Interviewer: The target is a bacterial HicB family protein: MNLTAVYVQDGEWIVAWLAEMPRVHTQGKTIEEARENLRDALELTFATKREESERNLVGKTVLQRETLAVGV

The starting nanobody is: EVQLLESGGGLVQPGGSLRLSCAASGRTSGIKIVAWFRQAPGKERELVSEILPGDIINYADSVKGRFTISRDNSKNTLYLQMNSLKPEDTAVYYCNADAIFGKYAESYWGQGTLVTVSS

This is the structural model for those sequences.
């Protein structure tokens, strides 16, 4: 699965976000820095959502958990 | 640090209109996302509308076509024009902003403004 990163100059900063998930956003002084920061922001977003999911499962009977690969 | 202050709430009849404002102050140049949320009594806070990076605007299905989000960057003010109001729109409306000052975004919230739609 591939995501689309968008980079835009904003003054001295390059603002970056994911087109598919624009709330995943960051900035950097260079495109390279913004790219690395965007990867970090995405990882943090998934970690946060996994924690939230586990909290929401309290009191539920979970039949199965699995890693689901989504094709290209 | 960003401070957000909502105004414009009040009592209105069904079918009426209100315009909410949210004044942003502090380090407003870091703001990248702005939004309106609402929370009705006994319900969870829900997204009403947002302006995302790239000027992408989203609306909740329940308000689409009736509400319009806008901003005036020269005044650091976010607006929500609410038309054709219904009793189910009764809620506390919150202004929300995500700002980036370094690597990570931080979320800021106003204290809310009450909208009551009742005859």

Designer: All structures and binding effects here are computed predictions, not experimental measurements.

Interviewer: Numbering sequentially along each chain, the first candidate is K32Y, in the binder's CDR1. What happens?

Designer: It is expected to enhance affinity and becomes the best design so far. Lysine forms a salt bridge with target Asp10 and touches target His25. Tyrosine instead hydrogen-bonds to Asp10 and lies against it and target Val15, so its ring may suit this partly nonpolar strand surface.

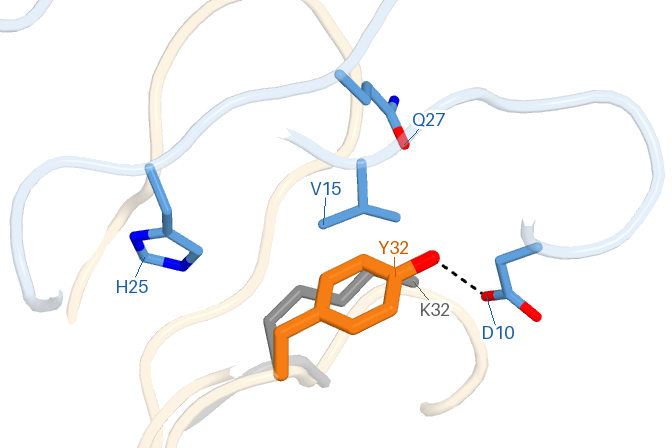
K32Y is shown with the old side chain gray, the new one orange, and target Asp10, Val15, His25 and Gln27 blue. Dashes in these pictures mark polar contacts in a single prediction; the text counts only contacts that most of the models share.

Interviewer: With Tyr32 carried forward, what about N96L in CDR3?

Designer: Expected affinity hardly changes, so asparagine stays. It only grazes target Arg23, and leucine finds no lasting contact, leaving little to gain or lose.

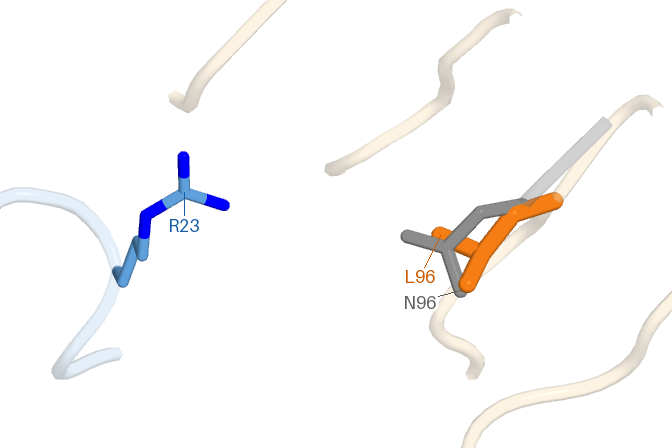
N96L is shown with target Arg23.

Interviewer: And K103A, further along that loop?

Designer: This should leave affinity about level, and it is not kept. Alanine gives up the salt bridge to target Asp40 but retains the backbone hydrogen bond to target Thr26 and contact with target Asn37. The charge seems dispensable.

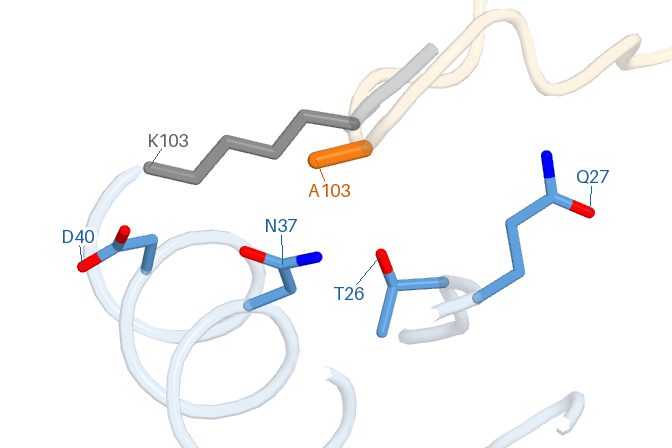
K103A appears with target Thr26, Gln27, Asn37 and Asp40.

Interviewer: How does the CDR3 pair D98L/K103P fare?

Designer: It is expected to reduce affinity sharply and is dropped. The swaps remove the charges that pair with target Arg23 and Asp40. The binder cannot be placed reliably, so its new contacts are unknown, and this candidate cannot separate the swaps' effects.

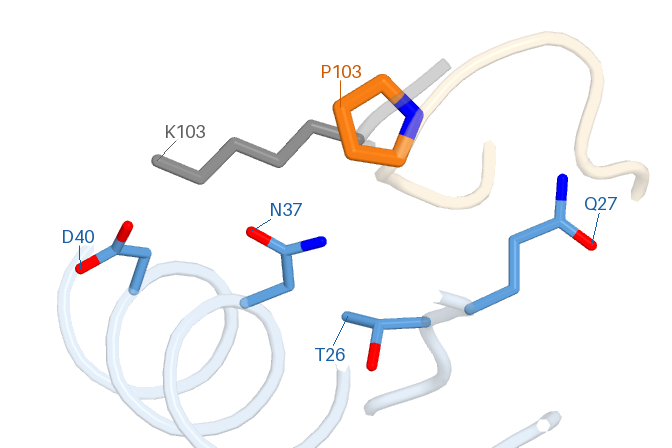
K103P appears with target Thr26, Gln27, Asn37 and Asp40.

Interviewer: What about P53F/F101R, spanning CDR2 and CDR3?

Designer: Together they are expected to enhance affinity, and both join Tyr32 in the best design so far. Phenylalanine keeps proline's contacts with the target's Trp17, Pro22 and His25 and reaches its Val15. Binder Phe101 only brushes target Gln27, and arginine there has no stable partner. Binder Asn96 also gains a hydrogen bond to target Arg23. Extra nonpolar coverage may help, but neither swap can be credited alone.

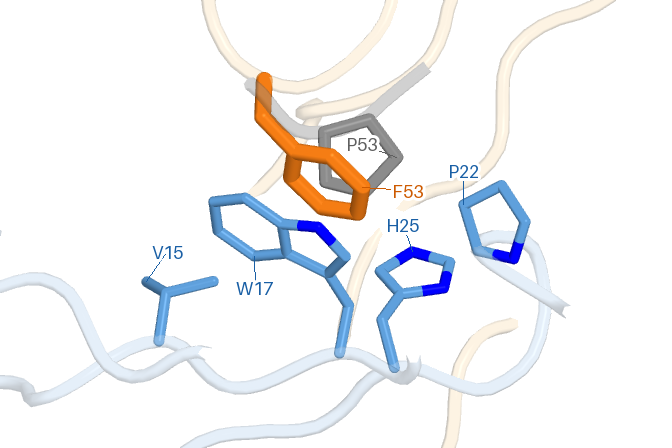
P53F is drawn with target Val15, Trp17, Pro22 and His25.

Interviewer: What does I100L do in CDR3?

Designer: It is expected to reduce affinity greatly, so it is not adopted. Both isomers rest on the target strand at His25, Thr26 and Gln27. Nearby, binder Tyr104 and Ala105 lose touch with target Ala41 and His25, respectively. Different branching may shift the loop in this design.

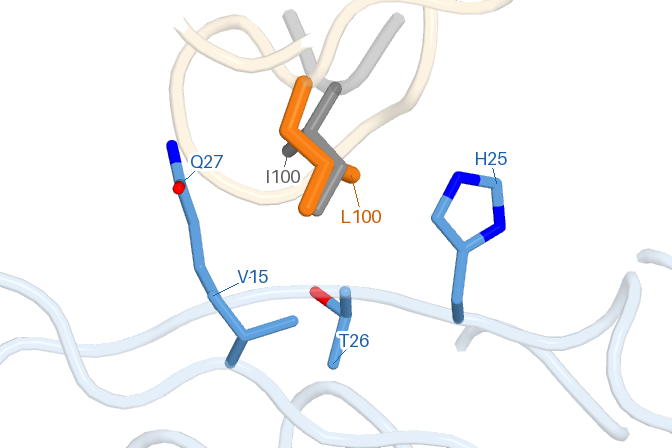
I100L is drawn with target Val15, His25, Thr26 and Gln27.

Interviewer: And combined as I100L/K103P?

Designer: Reduced affinity is expected again, though less severely, and the pair is set aside. Leucine covers the same strand. Proline preserves the backbone bond to target Thr26 but loses the bridge to target Asp40, while binder Tyr104 leaves target Ala41 and Leu44. These contacts don't explain the milder loss.

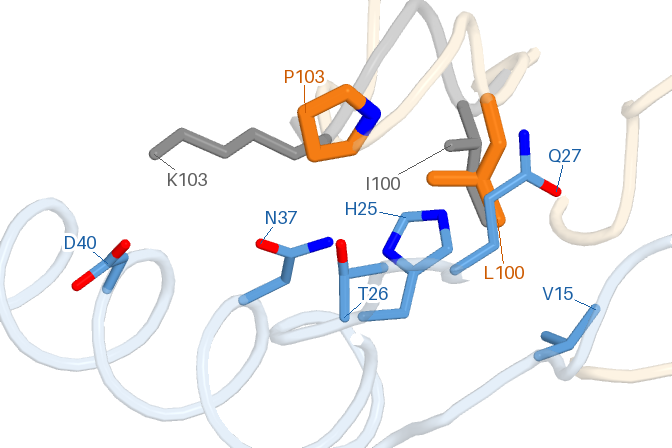
I100L/K103P is shown with target Val15, His25, Thr26, Gln27, Asn37 and Asp40.

Interviewer: What comes of D98L/S107D, both in CDR3?

Designer: A large reduction in affinity is expected, so neither is kept. Leucine touches target Arg23 but cannot pair with its charge. Binder position 107, previously unengaged, now forms a salt bridge to that arginine, which apparently cannot substitute for the original.

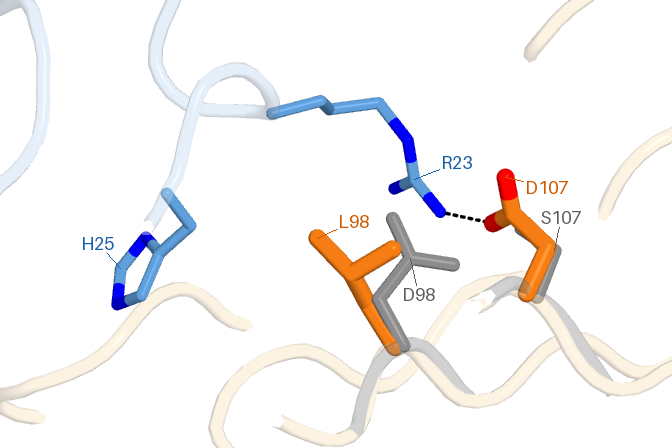
D98L/S107D is shown with target Arg23 and His25.

Interviewer: Back in CDR1, how about I33P?

Designer: That swap is expected to reduce affinity steeply, and isoleucine stays. It nestles against target Arg23 and His25, whereas the proline version has no trustworthy bound arrangement. Lost packing or a distorted backbone could be responsible.

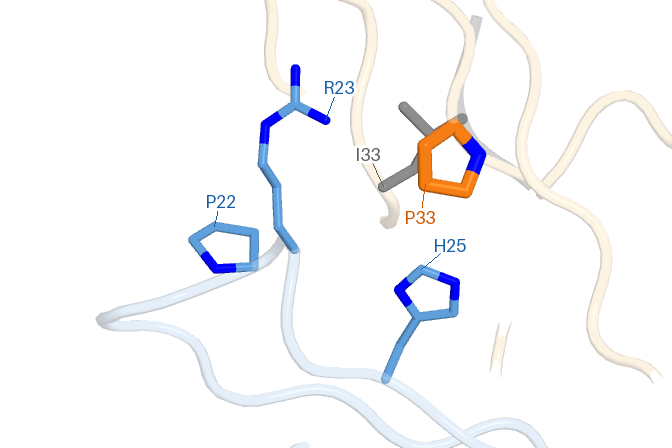
I33P appears with target Pro22, Arg23 and His25.

Interviewer: And G30S, in the same loop?

Designer: It is expected to reduce affinity and is left out. Neither residue makes a persistent contact with the target, so the contacts offer no explanation.

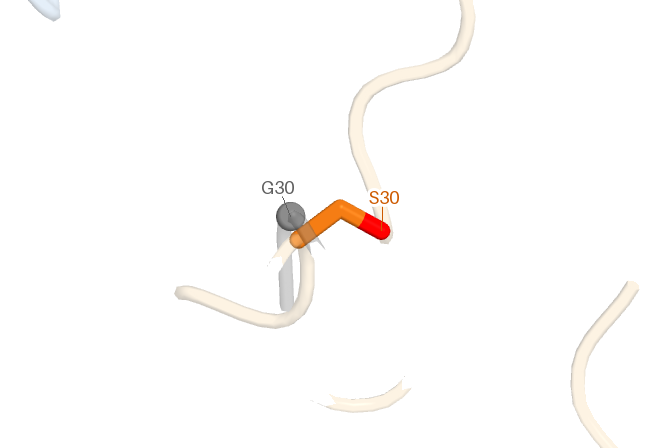
G30S is shown with no target residue close enough to draw.

Interviewer: What happens with Y32M/N96S?

Designer: The pair is expected to reduce affinity substantially and is discarded. Methionine touches target Val15 and His25 but lacks tyrosine's hydrogen bond to target Asp10. Serine merely skims target Arg23, to which asparagine hydrogen-bonds. Either polar loss might contribute.

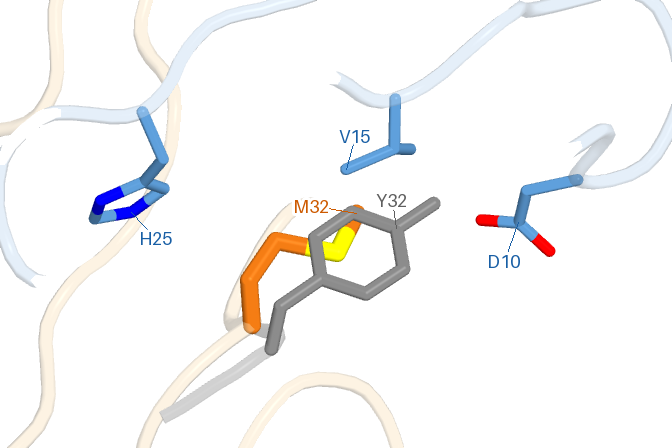
Y32M is drawn with target Asp10, Val15 and His25.

Interviewer: What does D98L do by itself?

Designer: Even alone, it is expected to reduce affinity greatly, so aspartate remains. The salt bridge to target Arg23 becomes simple packing, and binder Tyr32 and Phe53 shift their contacts. This suggests that the arginine needs a negative partner at this spot.

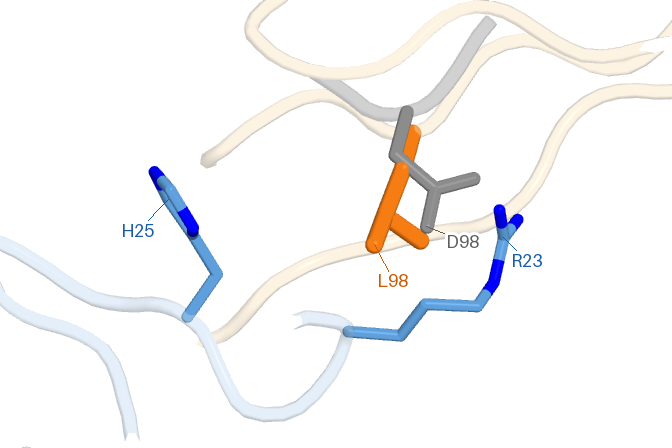
D98L is drawn with target Arg23 and His25.

Interviewer: How about F53P/I100L?

Designer: This candidate is expected to enhance affinity and becomes the best design so far, retaining Tyr32 and Arg101. The restored proline loses target Val15 but keeps target Trp17, Pro22 and His25, and leucine matches isoleucine's contacts. Binder Leu52 gains target Arg23, and binder Ile56 gains target Pro22. Since I100L fares poorly alongside Phe53, the positions may be coupled through how the loops settle, though no candidate isolates the reversion.

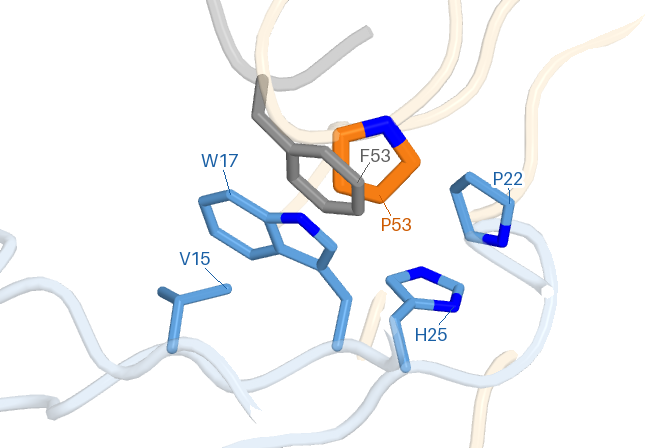
F53P appears with target Val15, Trp17, Pro22 and His25.

Interviewer: From there, what does Y32K/D98L do?

Designer: Expected affinity is reduced, so neither swap carries forward. Lysine replaces tyrosine's hydrogen bond to target Asp10 with a salt bridge, while leucine trades the bridge to target Arg23 for packing against it and target His25. Both swaps run against preferences seen earlier.

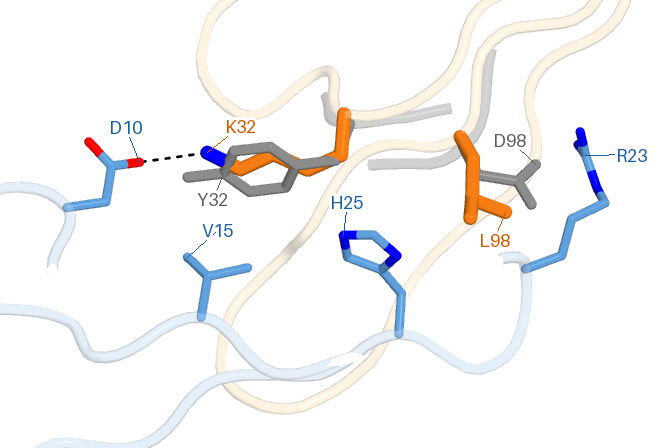
Y32K/D98L appears with target Asp10, Val15, Arg23 and His25.

Interviewer: And K103P/S107D?

Designer: No appreciable change in affinity is expected, and the best design so far stands. Proline loses the bridge to target Asp40 yet still engages target Thr26 and Asn37. Neither residue at binder position 107 holds on to the target.

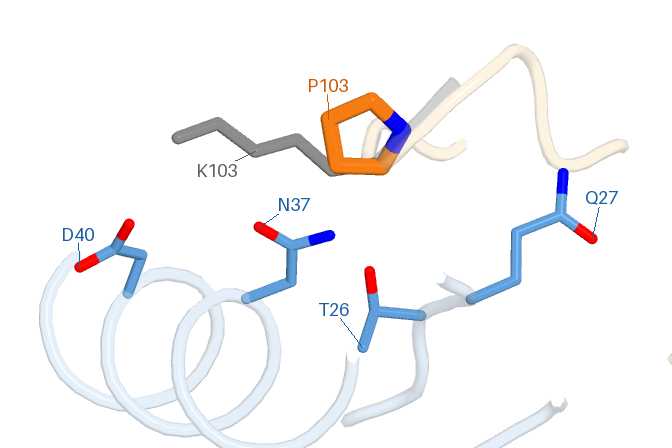
K103P is shown with target Thr26, Gln27, Asn37 and Asp40.

Interviewer: How does D98L/K103P behave in this background?

Designer: Again it is expected to reduce affinity sharply and is dropped. The charges facing target Arg23 and Asp40 are gone, and no dependable binding geometry emerges. Given its effect alone, D98L is the likelier cause.

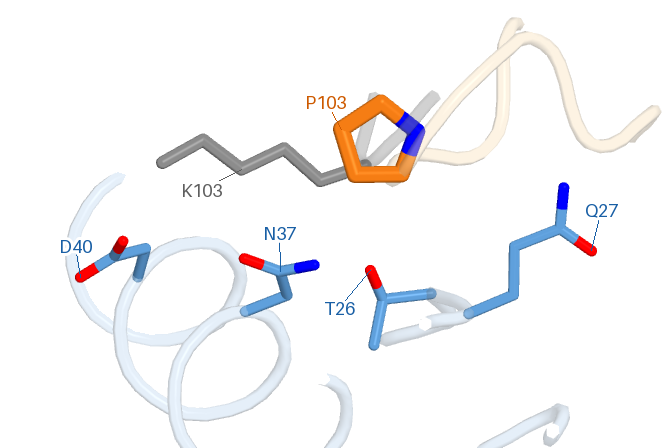
K103P is drawn with target Thr26, Gln27, Asn37 and Asp40.

Interviewer: What about G30S/K103P?

Designer: Affinity is expected to hold roughly steady, and the pair is not adopted. Unlike glycine, serine just reaches target Gln27. Proline again keeps the backbone bond to target Thr26 without bridging to target Asp40. The contacts leave unclear why serine is tolerated here.

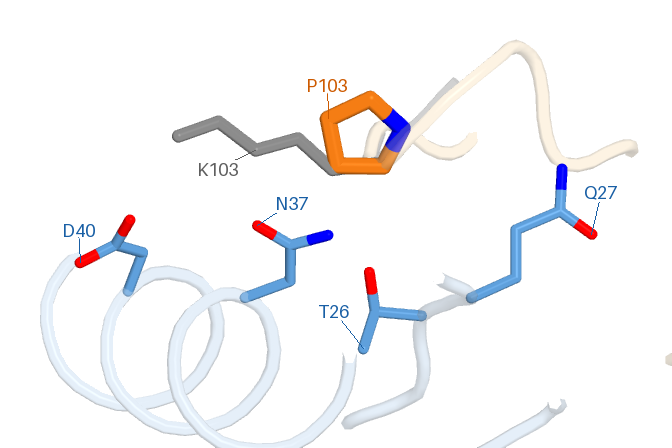
K103P is pictured with target Thr26, Gln27, Asn37 and Asp40.

Interviewer: Which design comes out best overall?

Designer: The one carrying K32Y/I100L/F101R. Together these swaps are expected to enhance affinity greatly over the start, though the modelled interface is only moderately certain. Its sequence is: EVQLLESGGGLVQPGGSLRLSCAASGRTSGIYIVAWFRQAPGKERELVSEILPGDIINYADSVKGRFTISRDNSKNTLYLQMNSLKPEDTAVYYCNADALRGKYAESYWGQGTLVTVSS

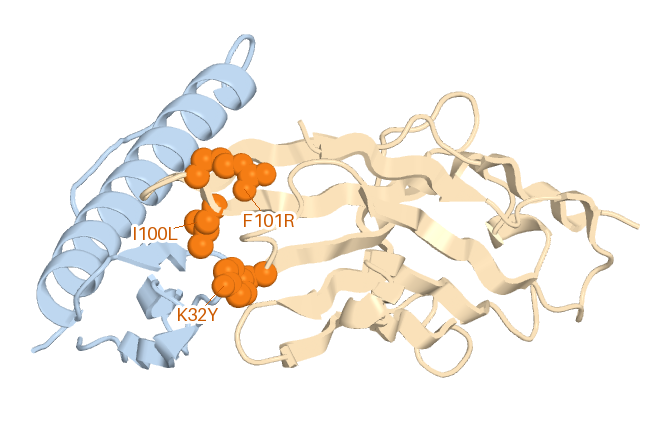
The final complex has the target in pale blue, the binder in pale orange, and side chains that differ from the start as orange spheres.

Interviewer: So what does this target want from a binder?

Designer: The predictions favor acidic partners for target Arg23, supplied by binder Asp98 and the never-varied Glu50, with binder Ile33 packing alongside. They prefer tyrosine at binder position 32, offering a hydrogen bond to target Asp10 and a ring against target Val15.

Nonpolar binder residues Leu52, Pro53 and Ile56 cover the area around target Pro22, and binder Leu100 lies along the target strand from His25 to Gln27. Positions 53 and 100 are best chosen together, since leucine is favored with proline but not with phenylalanine. Binder Gly102 and Lys103 hold that strand through backbone hydrogen bonds, with the lysine's charge apparently optional, and binder Tyr104 meets target Leu44.

The predictions argue against leucine at binder position 98, even with an acid added at 107, against proline at 33, and against removing the hydrogen bonds at 32 and 96 together.